User: An antibody that binds along exposed β-strands has to satisfy backbone hydrogen-bonding groups while accommodating a mix of greasy and charged side chains. How does this Fv approach that problem on a DUF6504 domain-containing protein from Alicyclobacillus?

Target: MTRLVHRPIIVTETMPDTGAPAVFIDRGHKHVVKTVLDRWIESGKWWEGERYRTVYRVMTDTLAIYELELQGGKWTLYRVYD

Starting Fv: VH: QVQLVQSGAEVKKPGASVKVSCKASGYTFTSYAISWVRQAPGQGLEWMGVIGSGGTTEYAQKLQGRVTMTTDTSTSTAYMELRSLRSDDTAVYYCARLSLKSMDVWGQGTTVTVSS VL: DIQMTQSPSSLSASVGDRVTITCRASEDVKTDVSWYQQKPGKAPKLLIYAADKLQTGVPSRFSGSGSGTDFTLTISSLQPEDFATYYCQQDYNSVTFGQGTKLEIK

Predicted complex (target, then binder):
């Protein structure tokens, strides 16, 4: 089961070799990424000048699964897996 | 080798603004957030806020509306601007690298004195 | 805001003593607590992160423990260079520091 959220987050640390998110803050609450499950790139609306999005599916130390999206230098919490 | 070097001391009048810089070296600047902490004379540490990778910020509720944190990734420099200064903003202002290991590297501090 | 209350506010001890400083969070912060040492005129120095993990380069006489709301910093055998103020800090939700504990060496 998943929910679209699409909310800005603060990525406070990335993995030095890959740039994958390691720690992020959502609504003031710290989340620690334990595992990067998947990574892919999605096309934006290129006909409107939208940049591509890099999407990371991650599992946190509480075993929650999120999709975190990087587009134009900005990070968002895109999807929550319940 | 990981180092944060802050700008020099400032003396300001009430109502003015101050902008403190924090230049990072020895690590991948964009991989870590920068947190700002201040300390009034004889007092404890007070968290001011954080700026993350990508420039998103969270500010301490007390300072909301008066503080702006920015970065310049081309110079590996973080900035903290505090506006509408009051005498109780007199403090040493620190930048610190925020990681999973908490605030593991600190700048040397910048003394800001606000007096009439 | 999550409040962090340190105890004691000040403490005198002799070289060689075992010293314990405590910190209580107003809410459950899991293990998201750090301890810092600050000497006069200097920036704080990280000692312990994630409640019980020793930062690189910190002497092993320092240790941390706790989870939830109650946390301790222990110095197993006090040295003259340990004269400082110590702060706890949570970063579970936002960031809050304790008010500090001043440690004086007799």
């Amino acid at each position: 089961m998943t929910r679209l959220v699409h909310r800005p987050i603060i990525v406070t640390e990335t993995m030095p070799d890959t740039g994958a998110p390691a720690v992020f803050i959502d609504r003031g609450h710290k989340h620690v990424v334990k595992t990067v499950l998947d990574r892919w790139i999605e096309s934006g609306k290129w006909w409107e000048g939208e940049r591509y999005r890099t999407v990371y599916r991650v599992m946190t130390d509480t075993l929650a699964i999120y999709e975190l999206e990087l587009q134009g230098g900005k990070w968002t919490l895109y999807r929550v897996y319940d | 080798q990981v180092q944060l070097v802050q700008s020099g001391a400032e003396v300001k009048k009430p109502g003015a603004s101050v902008k403190v810089s924090c230049k990072a070296s020895g690590y991948t600047f964009t991989s870590y957030a920068i947190s700002w902490v201040r300390q009034a004379p004889g007092q404890g540490l007070e968290w001011m806020g954080v700026i993350g990778s990508g420039g998103t910020t969270e500010y301490a509720q007390k300072l909301q509306g008066r503080v702006t944190m920015t970065t310049d990734t081309s110079t590996s420099t973080a900035y903290m601007e505090l506006r509408s200064l009051r005498s109780d903003d007199t403090a040493v202002y620190y930048c610190a690298r925020l990681s999973l290991k908490s605030m593991d590297v600190w700048g040397q501090g910048t003394t800001v004195t606000v007096s009439s | 805001d999550i409040q962090m209350t340190q105890s004691p506010s000040s403490l005198s001890a002799s070289v060689g003593d075992r010293v314990t400083i405590t910190c209580r969070a107003s809410e459950d912060v899991k293990t998201d607590v750090s301890w810092y040492q600050q000497k006069p005129g200097k920036a704080p120095k990280l000692l312990i992160y994630a409640a019980d993990k020793l930062q690189t380069g910190v002497p092993s006489r320092f240790s941390g423990s706790g989870s939830g709301t109650d946390f301790t910093l222990t110095i197993s055998s006090l040295q003259p260079e340990d004269f400082a103020t110590y702060y706890c800090q949570q970063d579970y939700n936002s960031v809050t520091f304790g008010q500090g504990t001043k440690l004086e060496i007799k």

Expert: The structures and the changes in binding are all computed, with no confirmation by measurement. Numbering runs sequentially along each chain; binder residues are marked VH or VL, and the rest are the target's.

VH S31, A33 and S53 pair backbone to backbone with T14, T12 and V11, respectively, while VH L100 lies against V23 and V32. VL Y92 and S94 pair with the backbone of K30 and G28, and VL D32 and D91 form salt bridges to K30. This design is our initial template.

User: Does VH Y32K bring about stronger binding than the template's?

Expert: No, predicted binding roughly matches it, so the template stays. The tyrosine rests against E13, whereas lysine forms a salt bridge with it. VH S31 also loses a hydrogen bond to T14, so the gains and losses may cancel.

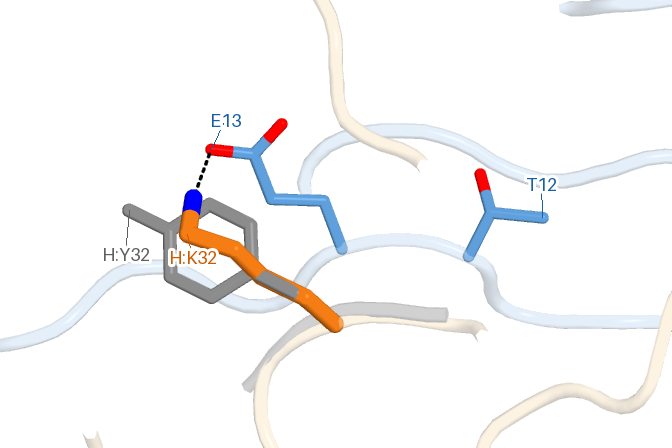
VH Y32K near T12 and E13, with the old side chain gray, the new one orange and target residues blue. Dashes in these pictures mark polar contacts in a single prediction; the text counts only contacts that most of the models share.

User: Does VH T56K+S99N render the binder less effective?

Expert: Yes, far less effective by prediction. In the template, VH T56 sits against I9 and I10, and VH S99 only grazes E13. The variant has no reliable modelled placement, so its contacts are unknown, and neither replacement can be blamed alone.

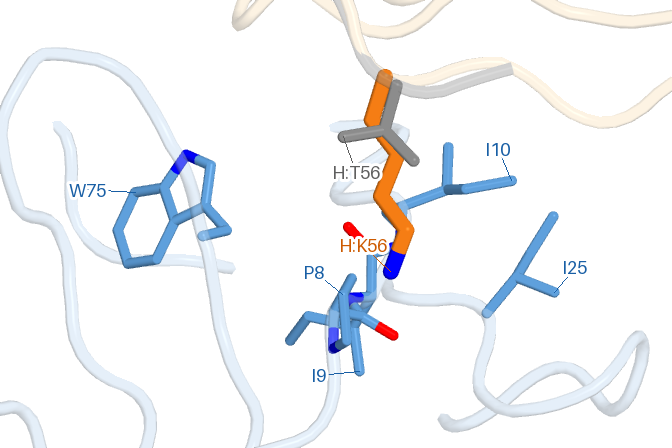
VH T56K, laid onto the template's pose, with P8, I9, I10, I25 and W75.

User: Suppose VH E58P+L100D were present. Would this be a poorer binder?

Expert: Yes, a much poorer one is predicted, with no dependable pose. VH E58 has only marginal contact with I10, I25 and G28, but VH L100 covers V23 and V32 and hydrogen-bonds to E13 through its backbone. Aspartate would put charge against those valines, and proline could distort the binder's backbone. Either might be responsible.

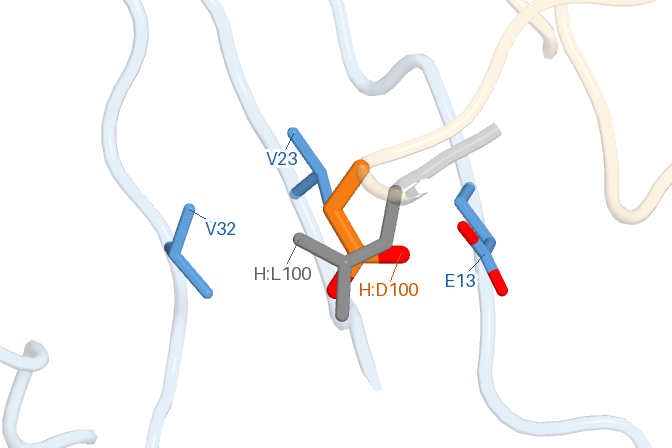
VH L100D, laid onto the template's pose, with E13, V23 and V32.

User: Does VH S99D strengthen binding?

Expert: No, predicted binding weakens sharply. The serine lies at the edge of E13, so aspartate would bring two negative charges together. Repulsion is plausible, though the variant's pose is too uncertain to show it.

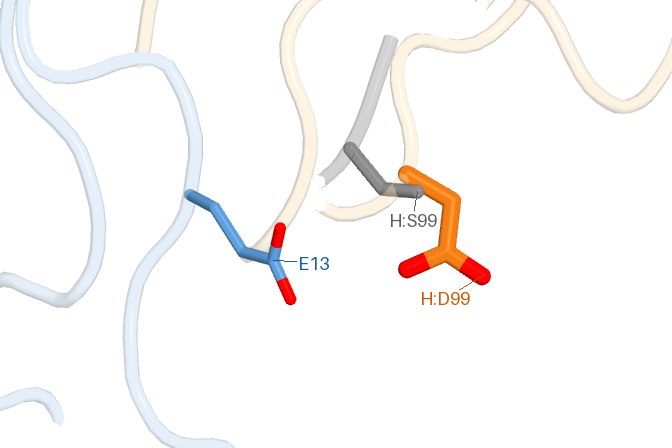
VH S99D beside E13.

User: Does VH Y32T make the binder less effective?

Expert: Yes, it is predicted to be less effective, and its placement is uncertain. Tyrosine and lysine both reach E13, so the short, branched threonine may simply fail to span that distance.

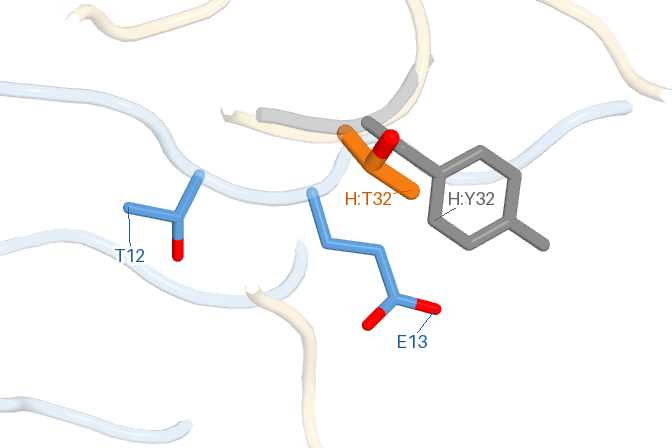
VH Y32T with T12 and E13.

User: Suppose VH L100F were present. Would binding be poorer?

Expert: No, it is expected to be about as good, and the template keeps leucine. The backbone hydrogen bond to E13 survives, but phenylalanine does not reproduce leucine's fit against V23 and V32. The contacts don't explain why that loss costs so little.

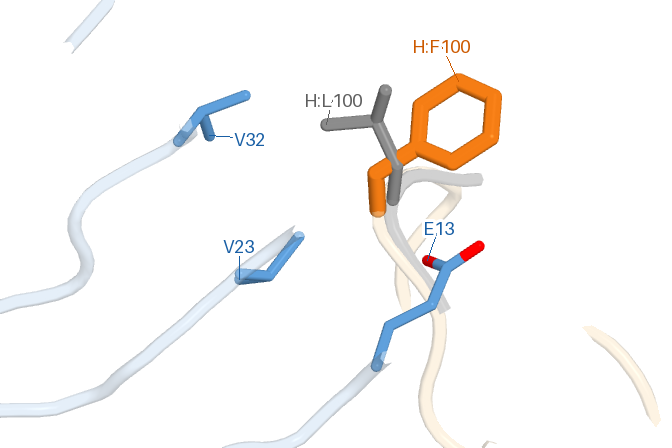
VH L100F with E13, V23 and V32.

User: Does VL Y92F bring about stronger binding?

Expert: No, computed binding matches the template's, so tyrosine stays. Phenylalanine loses the close contact with H29 but retains the backbone pairing with K30. That suggests the main chain matters more here than the hydroxyl.

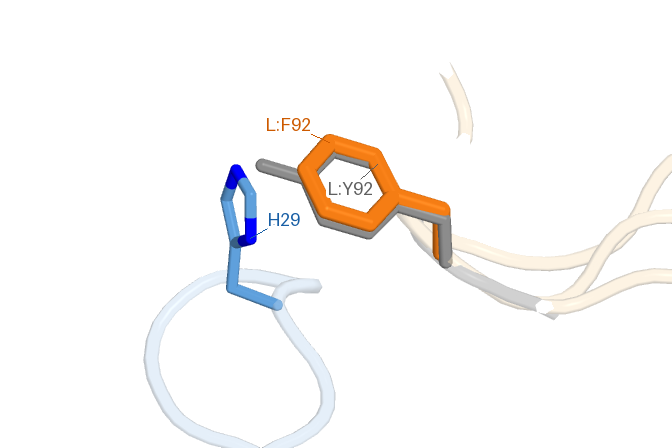
VL Y92F beside H29.

User: Does VL N93R render the binder less effective?

Expert: No, it is predicted to be about equally effective, and is not carried forward. Asparagine only brushes R27, G28 and H29, while arginine settles against H29. Bringing a positive charge near R27 may offset the added contact.

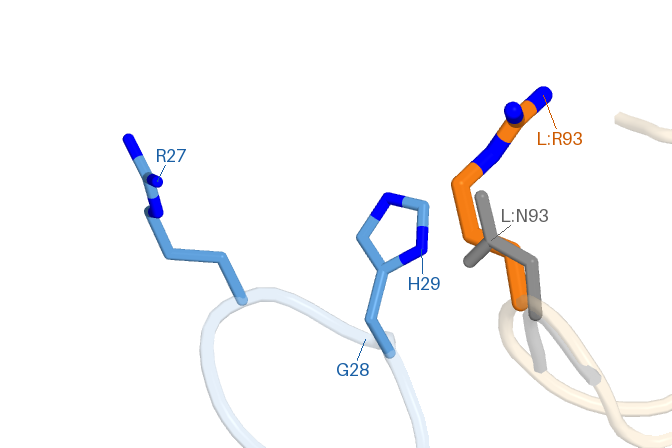
VL N93R with R27, G28 and H29.

User: Suppose VH S53I+L98F were present. Would this become a poorer binder?

Expert: No, a better one is predicted, and this variant becomes the template. VH I53 keeps serine's backbone pairing with V11 and lays its side chain along V11, T12, E13 and T14. VH F98 contacts T12, as the leucine does, and VH G54 gains a backbone hydrogen bond to K74. Covering the strand with nonpolar surface could help shield its hydrogen bonds from water, but this variant cannot divide the credit between the replacements.

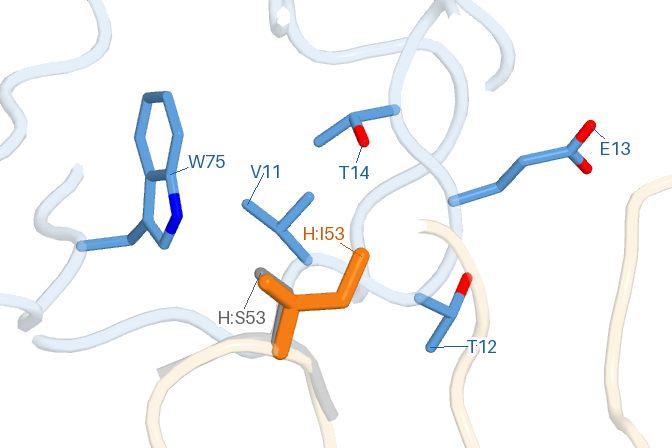
VH S53I with V11, T12, E13, T14 and W75.

User: Does VL N93I give stronger binding than this template?

Expert: Yes, stronger binding is predicted, and the replacement joins the template. Asparagine's glancing contacts give way to isoleucine resting on H29. Arginine reaches that histidine too, without a gain on the earlier template, so a compact, uncharged side chain may suit the ring better.

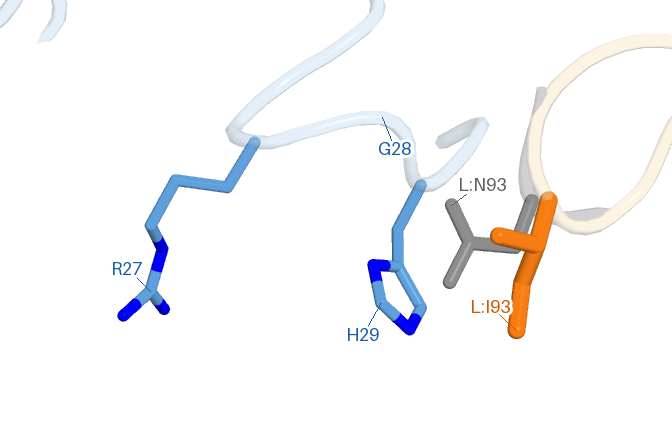
VL N93I with R27, G28 and H29.

User: Does VH I53S + VL S94P make the binder less effective?

Expert: Yes, far less effective in the prediction. VH S53 still hydrogen-bonds to V11, but the isoleucine's coverage of the strand is gone, as is the bond from VH G54 to K74. Proline, which has no backbone NH, loses the pairing of VL S94 with G28 and makes no lasting contact. VL I93 shifts from H29 to I25 and pairs with G28 instead, while VL Y92 loses its backbone bond to K30. Both chains are disturbed, so the blame may be shared.

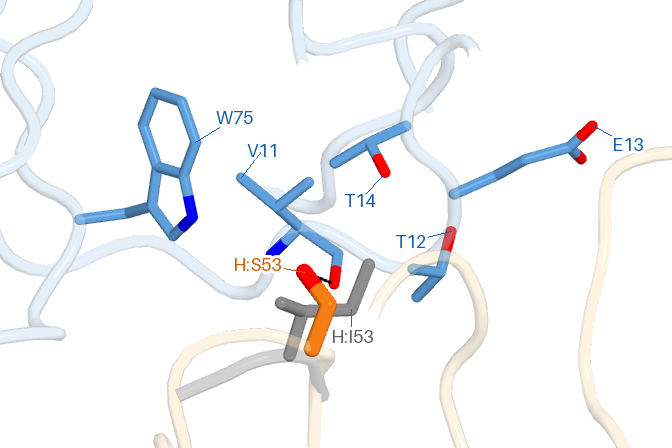
VH I53S with V11, T12, E13, T14 and W75.

User: Suppose VH G54K were present. Would the binder be poorer?

Expert: Yes, far poorer by prediction, with no trustworthy pose. The glycine's backbone hydrogen-bonds to K74. Lysine adds bulk and a like charge there, and may resist a turn shape that glycine adopts easily.

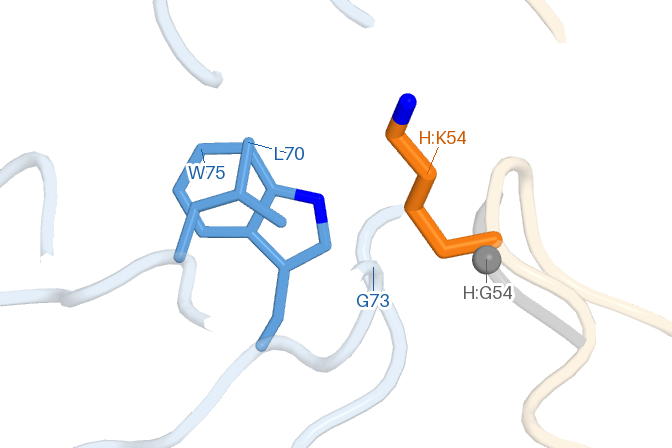
VH G54K with L70, G73 and W75.

User: Does VH S99D bring about stronger binding on the current template?

Expert: No, predicted binding again weakens greatly. This time the model shows the carboxylate close to E13, which serine only skims, and that supports charge repulsion as the cause. VL Y92 also loses its contact with H29.

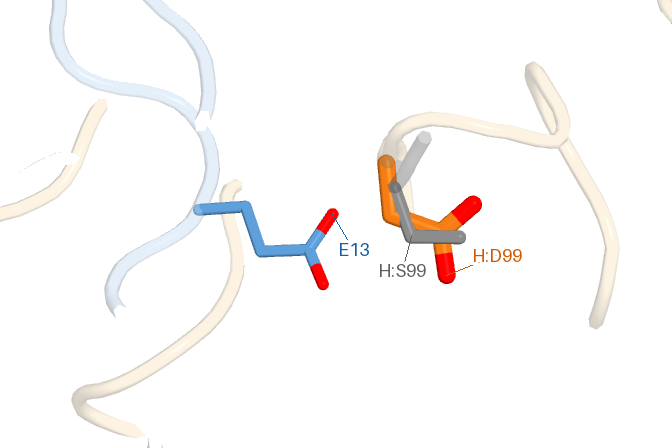
VH S99D next to E13.

User: Does VH I53S alone render the binder less effective?

Expert: Yes, it is predicted to be less effective. The backbone pairing with V11 persists, but the side-chain contacts from V11 to T14 disappear. VH G54 lets go of K74 and VL Y92 of H29, although VH T56 picks up I9. Since VH F98 is still present, this isolates a contribution from the isoleucine. The drop is smaller than with VL S94P included, suggesting that the proline does harm of its own.

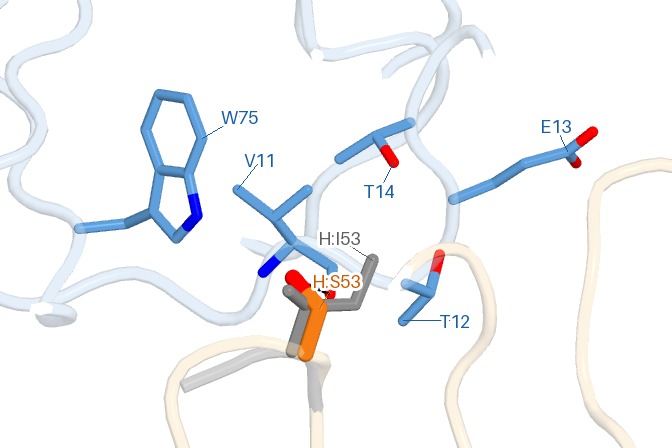
VH I53S with V11, T12, E13, T14 and W75.

User: Suppose VH T56R were present. Would binding be poorer?

Expert: No, it is expected to be better, and arginine enters the template. Threonine contacts I10, whereas arginine stretches along P8 and K74 and hydrogen-bonds to the backbone of W75. Its length and hydrogen-bond donors probably let it engage this additional strand despite the charge on K74. The earlier lysine came with VH S99N on a different template, so that result is no verdict on positive charge here.

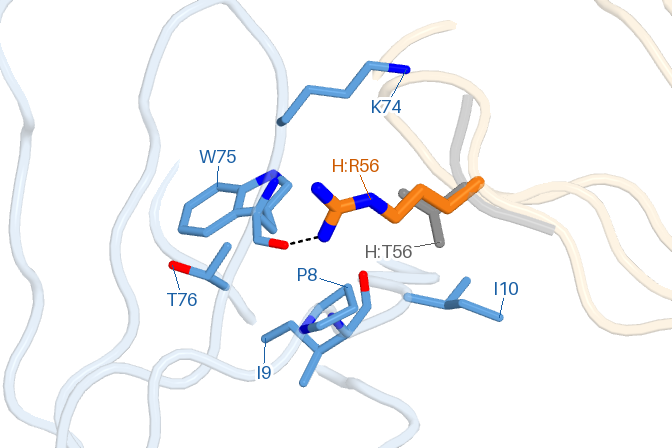
VH T56R with P8, I9, I10, K74, W75 and T76.

User: Does VH A33Q+I53L bring about stronger binding?

Expert: No, predicted binding is far weaker, and no convincing pose emerges. VH A33 fits against T12 while pairing with its backbone, so glutamine may be too large. Leucine branches differently from isoleucine and may lie less well along V11 to T14. The two effects cannot be separated.

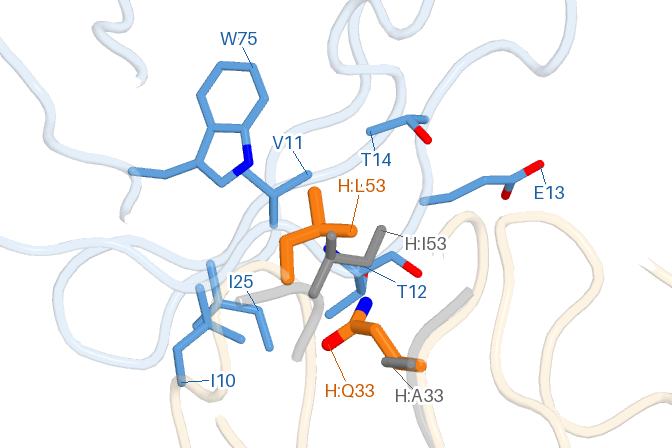
VH A33Q+I53L, laid onto the template's pose, with I10 through T14, I25 and W75.

User: Does VH S99G make the binder less effective?

Expert: No, more effective by prediction, so the template takes glycine. Serine grazes E13, and glycine is only in faint contact with T12 and E13, so no new interaction explains the gain. Removing the side chain may ease crowding or let the loop relax, which would also fit the poor result with the larger aspartate.

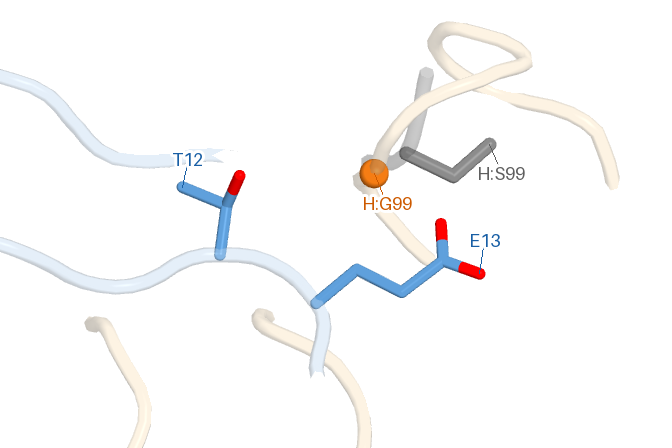
VH S99G with T12 and E13.

User: Suppose VH T30I were present. Would this be a poorer binder?

Expert: No, it is predicted to be about as good, and threonine stays. Both side chains are at the fringe of T14, so the extra nonpolar surface probably has little to cover.

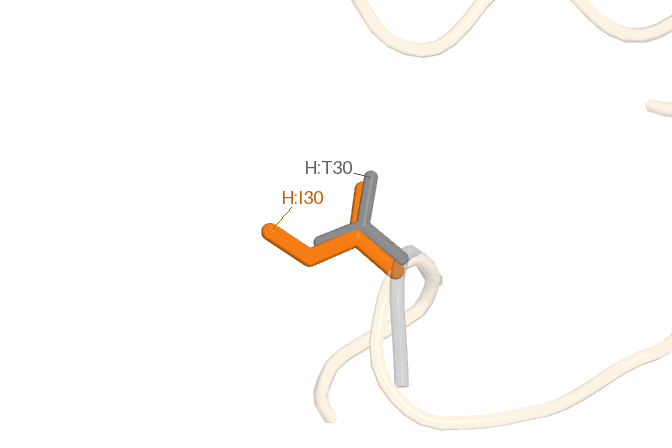
VH T30I, with no target residue close enough to be drawn.

User: Which design comes out best overall?

Expert: The one carrying VH S53I+T56R+L98F+S99G and VL N93I. It is predicted to bind far better than the starting Fv, with a confidently modelled interface.

Its sequence: VH: QVQLVQSGAEVKKPGASVKVSCKASGYTFTSYAISWVRQAPGQGLEWMGVIGIGGRTEYAQKLQGRVTMTTDTSTSTAYMELRSLRSDDTAVYYCARFGLKSMDVWGQGTTVTVSS VL: DIQMTQSPSSLSASVGDRVTITCRASEDVKTDVSWYQQKPGKAPKLLIYAADKLQTGVPSRFSGSGSGTDFTLTISSLQPEDFATYYCQQDYISVTFGQGTKLEIK

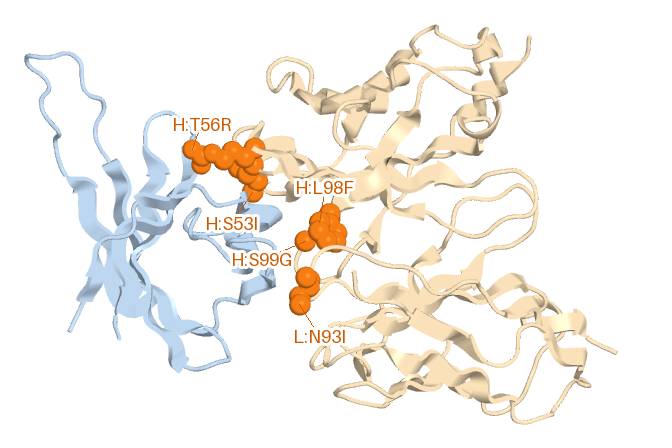
The final complex, with the target pale blue, the binder pale orange and side chains that differ from the start as orange spheres.

User: What does this target want from a binder?

Expert: The predictions favor backbone pairing reinforced by well-fitted side chains. VH S31, A33 and I53 follow the strand from T14 to V11, VH G54 bonds to K74, and VL Y92 and S94 hold K30 and G28. VL D32 and D91 supply negative charge for K30, though neither is varied.

Around that core, they favor isoleucine at VH 53 to cover the strand and at VL 93 to meet H29, arginine at VH 56 to reach the W75 backbone, and glycine at VH 54 and 99. VH 32 appears to need enough length to reach E13, as tyrosine and lysine have. VH 100 accepts leucine or phenylalanine, VL 92 accepts either tyrosine or phenylalanine, and VH 30 tolerates threonine or isoleucine. VH F98 lies against T12, but its own contribution is unresolved.

They disfavor aspartate at VH 99 beside E13, lysine at VH 54, threonine at VH 32 and serine at VH 53, and probably proline at VL 94. Bulk at VH 33, leucine at VH 53, proline at VH 58, asparagine at VH 99 and charge at VH 100 also call for caution, although each is seen only alongside another replacement.